# A minibinder against L-threonylcarbamoyladenylate synthase

A phenylalanine on a helix, next to an exposed strand edge, marks this site on L-threonylcarbamoyladenylate synthase from Nitrospinota. The binder is a 65-residue minibinder. All structures and binding effects described here come from computation rather than experiment.

Target sequence: MPQILKVDPNTEDVFTKARKVLLAGGVIAFPTDTFYGLGVDPFNREAVNKVFELKGREKNKPLILLISSRVQLETMVKEITPAHSALIQKFWPGPLTLLFKPSSVIPENVLAGSNRIGIRQPGNTMTRNLISTLGQPVTAPSANLSGESPPITAKQVQQSFGNQVDLIIDGGTCQGGKSSTLVDAVEMPVRLVRQGAITFSAIETALRNIAETVHPEVLG

Starting binder sequence: MIWKLISVKRFKIGSYSFTRMEFENEKGEIGTVILSKNENASSDEDDISGDDDWEIEEELIKLVE

Here is the predicted structure of the unmutated complex.
Amino acid sequence: MPQILKVDPNTEDVFTKARKVLLAGGVIAFPTDTFYGLGVDPFNREAVNKVFELKGREKNKPLILLISSRVQLETMVKEITPAHSALIQKFWPGPLTLLFKPSSVIPENVLAGSNRIGIRQPGNTMTRNLISTLGQPVTAPSANLSGESPPITAKQVQQSFGNQVDLIIDGGTCQGGKSSTLVDAVEMPVRLVRQGAITFSAIETALRNIAETVHPEVLG
Amino acid sequence: MIWKLISVKRFKIGSYSFTRMEFENEKGEIGTVILSKNENASSDEDDISGDDDWEIEEELIKLVE
Repeated sequence: MPQILKVDPNTEDVFTKARKVLLAGGVIAFPTDTFYGLGVDPFNREAVNKVFELKGREKNKPLILLISSRVQLETMVKEITPAHSALIQKFWPGPLTLLFKPSSVIPENVLAGSNRIGIRQPGNTMTRNLISTLGQPVTAPSANLSGESPPITAKQVQQSFGNQVDLIIDGGTCQGGKSSTLVDAVEMPVRLVRQGAITFSAIETALRNIAETVHPEVLG
Repeated sequence: MIWKLISVKRFKIGSYSFTRMEFENEKGEIGTVILSKNENASSDEDDISGDDDWEIEEELIKLVE
């Protein structure tokens, strides 16, 4: 049976245990503002390979990273464009995943052949505090077998993976429903790659508004 | 420097929707923001790779520029 730890007033102890598991190359599951995610140390190639194996995930499908801070973002990416900045200001923390040009520190099996890295600062405060305690970005594909429904509870994660996950952090029931919205703002056009919780109209409105006063670099 | 929105045009070409926004500053310089969406794109949470239809979208972008 995997260790399942509830988030409670002693949340610091849970997160410290999660850090130890992660740094040892283990697999954690944790809630986000959408679904439970499956986390490993993205800089540990063997641990990343475990995620692909556990999920039955095709090796050509990149993993996204969750972050807690701007400093973490800046380490992971080559450039933050004006469009990136505008969308971050409007929607992070929240259910927006942005594609960036990856920096050289990101291992190739995380990128899975892509010239883009997906990064999100999650809306769930408990999850941001977890990542802050981890002290580094963490992988976060949904914690389900590929082709199955993404989980919104720790019990669903346990049912899918059993002992193959070293630690499940039970933060209650996730919002579920729609996935994060995925946007590529590396260059023009700004591409809505996948519409999730944030609509095309909301992205459009955010881009319209940022050009009126404070973000001229977004413009062409 | 202050940029004012002066034009919003929307295009639908095949499965793609585009919104082109034009802005003008105090010096009369024009800036452009283009947003695109493939209406047929997957909504599967597990699929974060983005579709590799970029080559087709790139040609369509030239039509809305």

The binder's third strand pairs through backbone hydrogen bonds with target V190 and L192, and lays side chains against that phenylalanine, F200. Its first two strands meet target E204 and R208, while its helix lies over target P189 and R191. Each variant is made from the best design so far, called the reference, and compared with it.

## The binder helix near target E187

The first replacement is E58→K, at a position in the binder helix where glutamate has no lasting contact with the target. Upon this change, the complex is predicted to form more readily. The lysine only grazes target E187, but exchanging a negative charge for a positive one probably suits that acidic neighbour. K58 joins the reference.

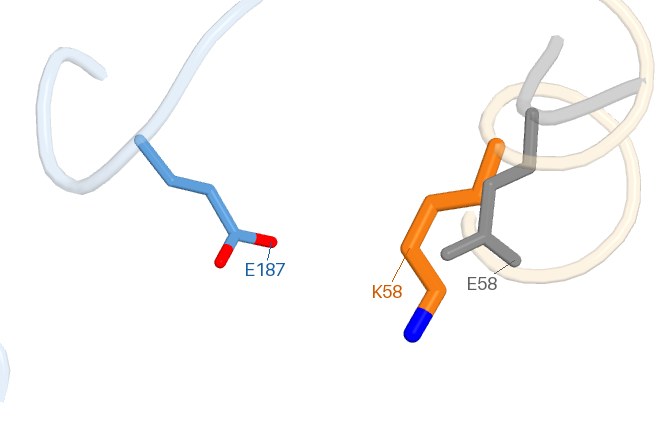
E58→K beside target E187, with the old side chain in gray, the new one in orange and the target in blue. These views use one predicted model apiece and draw its polar contacts as dashes; the discussion ignores those that don't recur across predictions.

## The third strand and the loops

K37→A shortens a lysine in the binder's third strand that rests on target L192 and F200. The variant shows essentially unchanged binding in the model. Alanine still meets both residues, suggesting that the part nearest the backbone is enough. Elsewhere, binder S43 gains a backbone hydrogen bond to target S179, and binder F23 leaves target L219. The reference keeps K37.

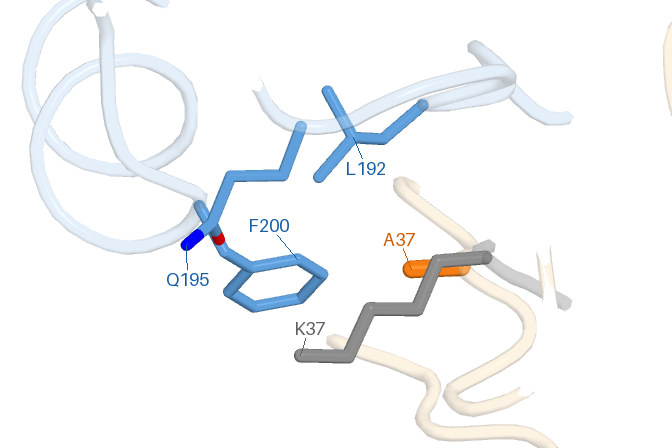
K37→A with target L192, Q195 and F200.

W3→Y alters a binder loop residue lying against target P216 and L219. With tyrosine there, the predicted hold on the target is about the same. The smaller ring keeps both contacts, so either aromatic seems able to cover this patch. W3 stays.

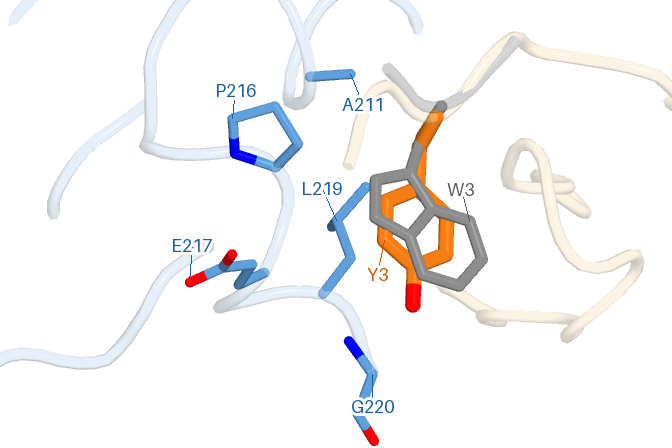
W3→Y near target P216 and L219, with the old binder laid onto the new pose.

K37→E and D47→P come together. Binder K37 touches target L192 and F200, and binder D47, in the loop after the third strand, makes a backbone hydrogen bond to target R194. Upon the double replacement, the modelled complex forms far less readily. E37 retains both partners, while P47 meets target I64 and L182 without the bond to R194. Binder T19 also parts from target E204, and binder I48 from target P62. Proline may distort the loop, but its effect cannot be separated from the charge reversal. Neither is kept.

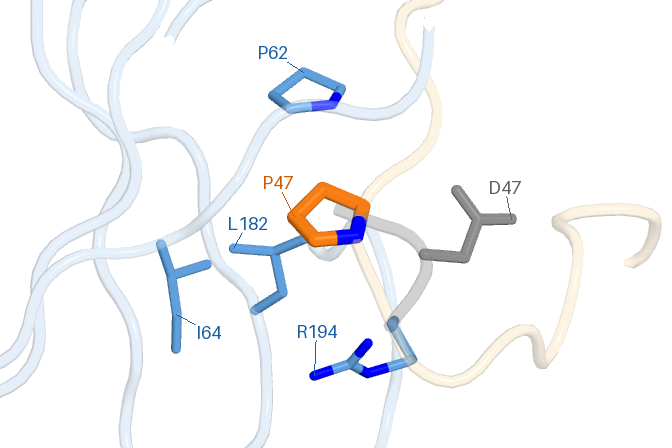
D47→P among target P62, I64, L182 and R194.

L35→Y enlarges a third-strand leucine nestled among target F200, I203, E204 and L207. This variant shows far poorer predicted binding. It cannot be placed reliably on the target, so its contacts are unknown. A plausible reading is that the rigid, hydroxyl-bearing ring fits badly in a mostly nonpolar space suited to leucine. L35 remains.

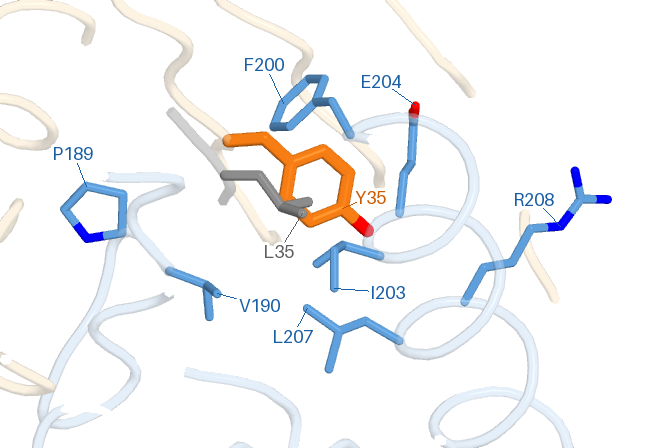
L35→Y amid target F200, I203, E204 and L207, with the variant laid onto the earlier design's pose.

## The face of the binder helix

K58→L removes the binder lysine that lightly brushes target E187. With leucine, the computed hold loosens sharply. L58 finds no steady partner and the binder shifts: its W3 moves from target L219 to A211, and its I48 loses target P62. Losing the charge attraction may contribute, although so light a contact does not fully explain so large a drop. The reference keeps K58.

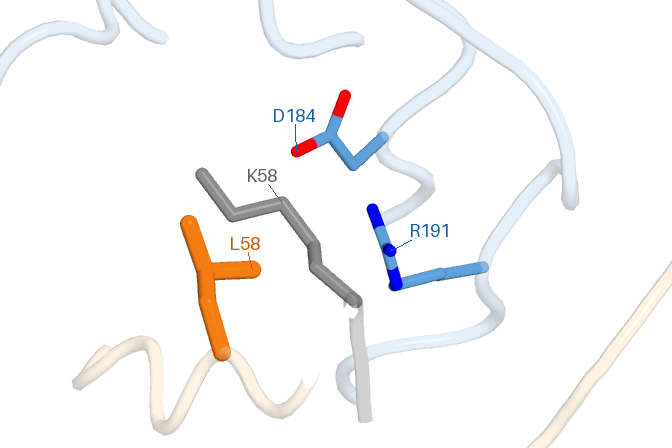
K58→L with target D184 and R191, the old binder laid onto the new pose.

W54→L trims a tryptophan in the binder helix that leans on target E187 and R191. Upon this replacement, the complex is expected to form more readily. Leucine keeps only the R191 contact, but binder K58 now settles against target E187, and binder G50 gains a backbone hydrogen bond to target R191. Binder F23 loses target L219. The smaller side chain may give its neighbours room to approach. L54 is carried forward.

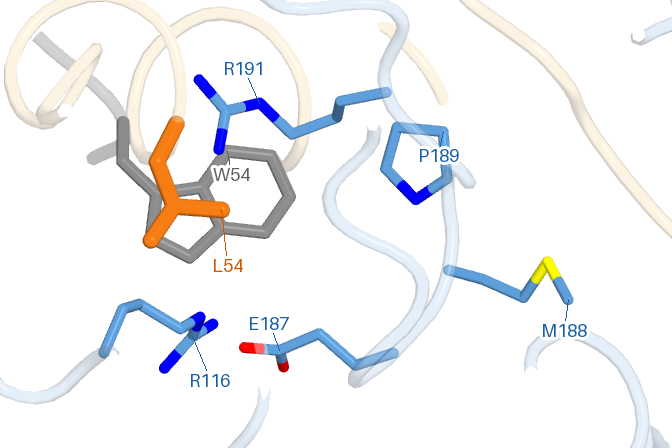
W54→L near target E187, P189 and R191.

## The sheet over target F200

K37→M puts an uncharged chain of similar length where the binder lysine meets target L192 and F200. The variant shows about the same computed binding. Methionine holds both contacts and adds target Q195, while binder V33 loses target I210. As with alanine, the positive charge appears dispensable. The reference does not change.

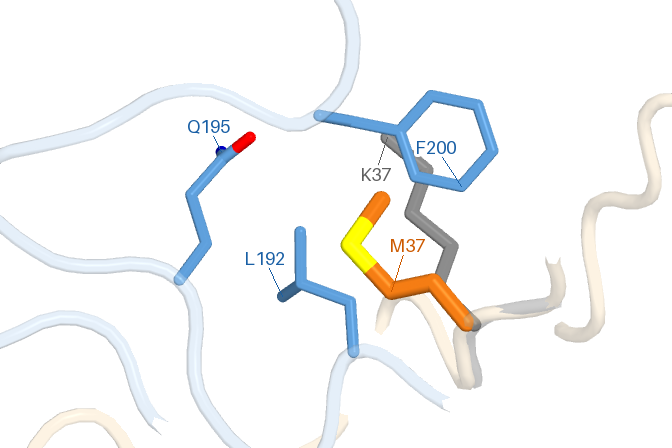
K37→M against target L192, Q195 and F200.

M1→Q and K37→Y change the binder's first residue, which has no regular target contact, and the same lysine over target L192 and F200. With both, the modelled hold is essentially unchanged. Q1 skims target P216, Y37 covers target L192, Q195 and F200, and binder K58 no longer rests on target E187. Position 37 seems to have room for a ring, though the pair brings no net benefit and is left out.

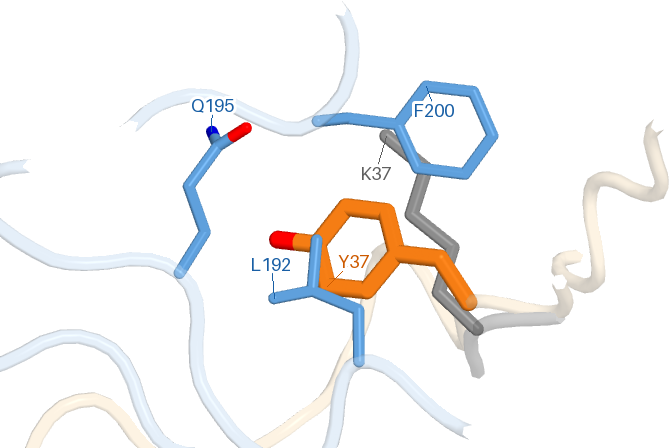
K37→Y beside target L192, Q195 and F200.

T19→V exchanges a hydroxyl for a methyl in the binder's second strand, where threonine touches and hydrogen-bonds to target E204. Upon the exchange, the predicted complex forms more readily. Valine gives up that bond but stays against E204 and reaches target F200, and binder F23 regains target L219. Two salt bridges lapse, from binder E45 to target R194 and from binder D46 to target K55. Nonpolar contact with F200, from a branched residue well suited to strands, probably outweighs these losses. V19 enters the reference.

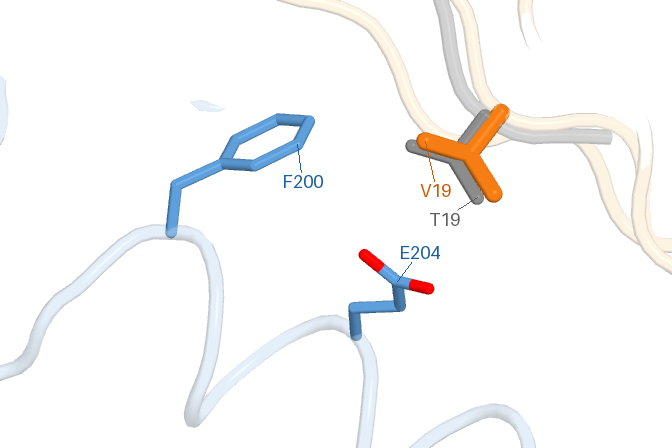
T19→V next to target F200 and E204.

## The target loops around P189 and L219

K58→M replaces a binder lysine that by now both lies against target E187 and forms a salt bridge with it. The variant shows poorer binding in the model. Methionine makes no sustained contact. Binder W3 gains target A211 but loses G220 and its hydrogen bond to the P216 backbone, and binder I61 leaves target M188. Since glutamate, leucine and methionine all trail lysine, positive charge is the likely requirement. K58 stays.

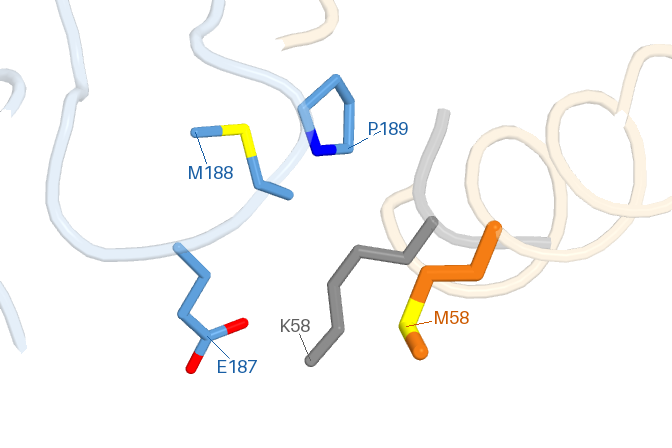
K58→M near target E187, M188 and P189.

G31→A adds a methyl to a third-strand glycine that just reaches target L219. With alanine, the expected hold is much the same. A31 has no stable partner. Binder D44 trades a salt bridge with target K61 for a backbone hydrogen bond to target R194, and binder D46 gains bonds to target K55 and S142. Binder F23 and I61 lose target L219 and M188, respectively. These scattered changes may cancel out, and G31 is retained.

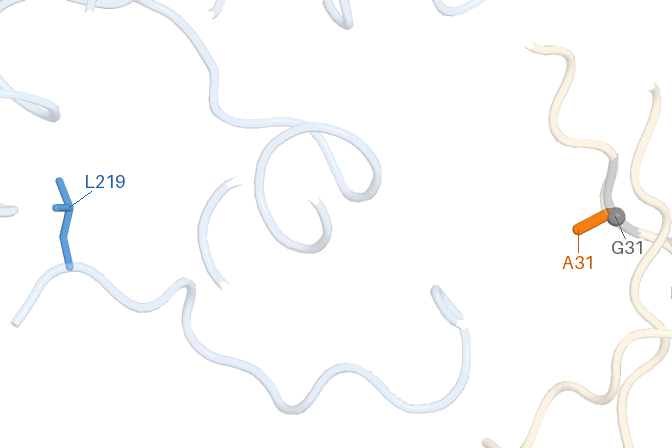
G31→A beside target L219.

E22→R reverses a second-strand charge that has no steady target partner, and I61→A shortens a binder helix residue lying on target M188 and P189. Upon the two replacements, the complex is computed to form more readily. R22 also lacks a partner, A61 keeps only P189, and binder K58 now reaches that proline too. Alanine may let the helix seat better, or arginine may help through overall charge, but no variant separates them. Both pass into the reference.

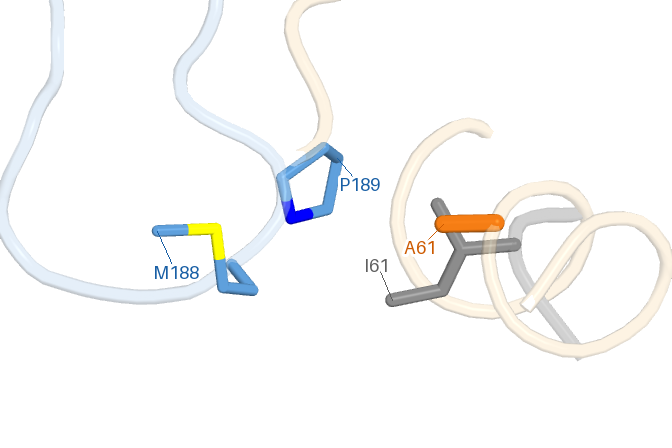
I61→A with target M188 and P189.

## The sheet over target E204 and R208

R10→L and F23→L alter the binder's first and second strands. R10 forms a salt bridge with target E204 while sitting near the like charge of target R208, and F23 spreads over target R208, I210 and L219. This variant shows poorer predicted binding. L10 has no lasting contact, and L23 only brushes R208. The lost salt bridge, the lost aromatic surface or both could be responsible. Neither replacement is adopted.

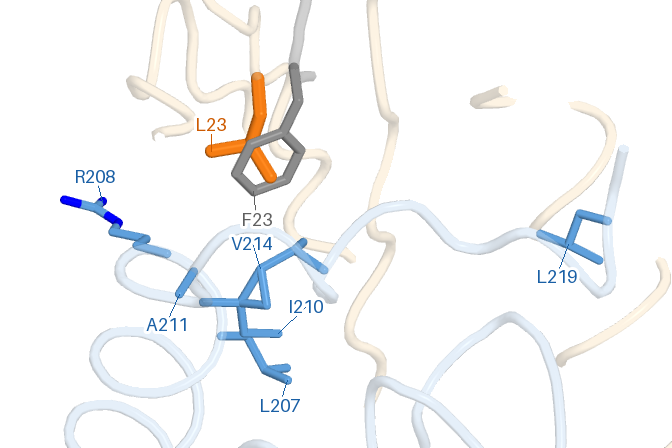
F23→L among target R208, I210 and L219.

R10→H changes only that binder arginine, paired with target E204 and close to target R208. With histidine, the modelled hold is about unchanged. H10 hydrogen-bonds to E204 and, being mostly neutral, may make up for the missing salt bridge by easing repulsion from R208. The reference keeps R10.

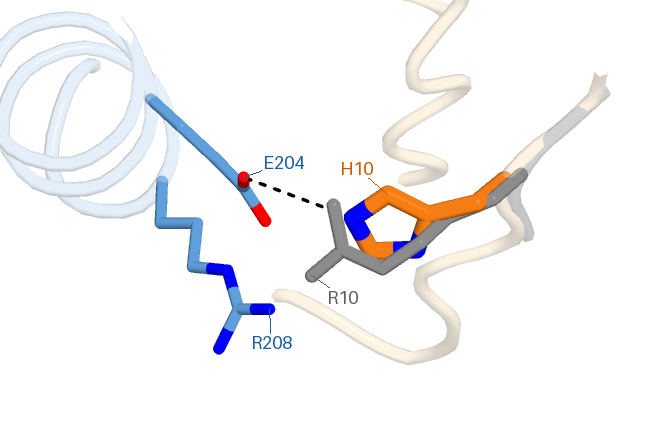
R10→H with target E204 and R208.

## The acidic loop and the third strand

K37→M is paired with I48→H. Binder K37 rests on target L192 and F200, and binder I48 reaches from the acidic loop to target P62, I64 and L182. Upon these replacements, the complex is predicted to form about as readily. M37 keeps both partners, whereas H48 holds only I64. The contacts do not explain why the reduced packing has no evident cost. Neither change is carried forward.

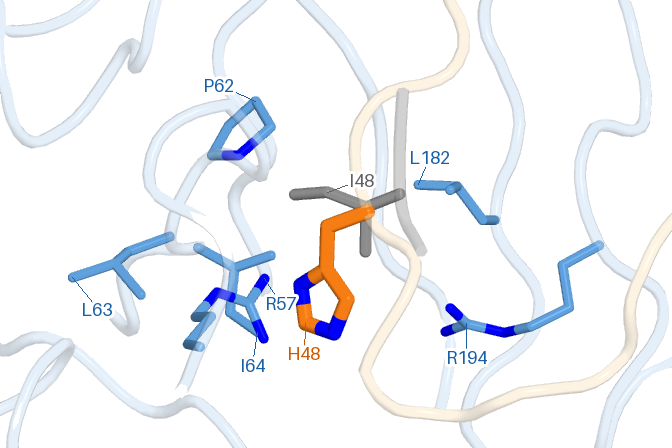
I48→H near target P62, I64 and L182.

L35→Y is made in the current reference, where the binder leucine sits among target V190, F200, I203, E204 and L207. The variant shows far poorer computed binding. Tyrosine touches target V190, L192, E204 and L207 and hydrogen-bonds to E204, but no longer meets F200 or I203. Binder V19 loses target F200 and E204, and binder V33 loses target L207. Gains between binder I34, S43 and D44 and target M188, S179 and R194, respectively, do not compensate. The ring probably wedges the sheet away from the target helix. L35 stays.

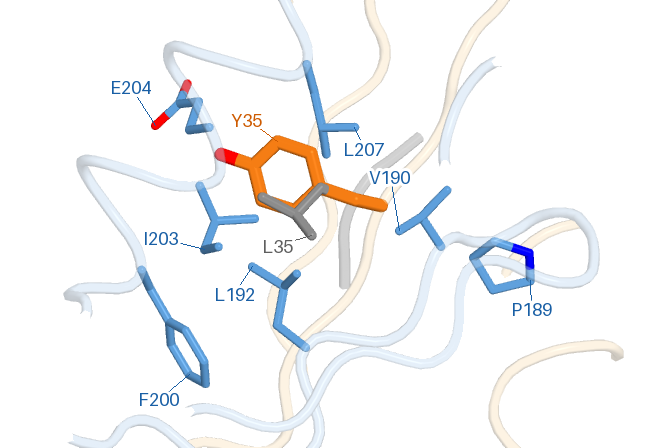
L35→Y among target V190, L192, F200, I203, E204 and L207.

## The whole interface

The best design carries T19→V, E22→R, W54→L, E58→K and I61→A. It ranks far above the start in predicted binding, and its interface is modelled with confidence.

Final binder sequence: MIWKLISVKRFKIGSYSFVRMRFENEKGEIGTVILSKNENASSDEDDISGDDDLEIEKELAKLVE

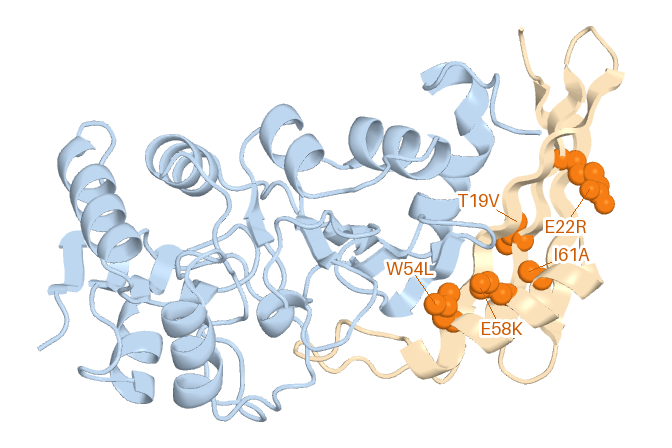
The final complex, with the target in pale blue, the binder in pale orange and the side chains that differ from the start as orange spheres.

The predictions favor a binder that pairs the backbone of I34 and S36 with target V190 and L192, and presents compact nonpolar side chains to the helix bearing target F200. That means leucine at binder position 35, where tyrosine is very costly in both backgrounds, and valine rather than threonine at 19. Nearby, binder position 10 can serve target E204 with arginine or histidine, but exchanging both R10 and F23 for leucine is unfavorable.

On the binder helix, the predictions favor lysine at 58 facing target E187, and argue against acidic or nonpolar residues there. Leucine is preferred to tryptophan at 54, beside target R191. Alanine at 61 and arginine at 22 are supported only as a pair.

Binder positions 3, 31, 37 and 48 offer some latitude: tyrosine is tolerated at 3, alanine at 31, several uncharged residues at 37, and histidine at 48 alongside M37. The combination to avoid in that region is glutamate at 37 with proline at 47, which sharply weakens predicted binding.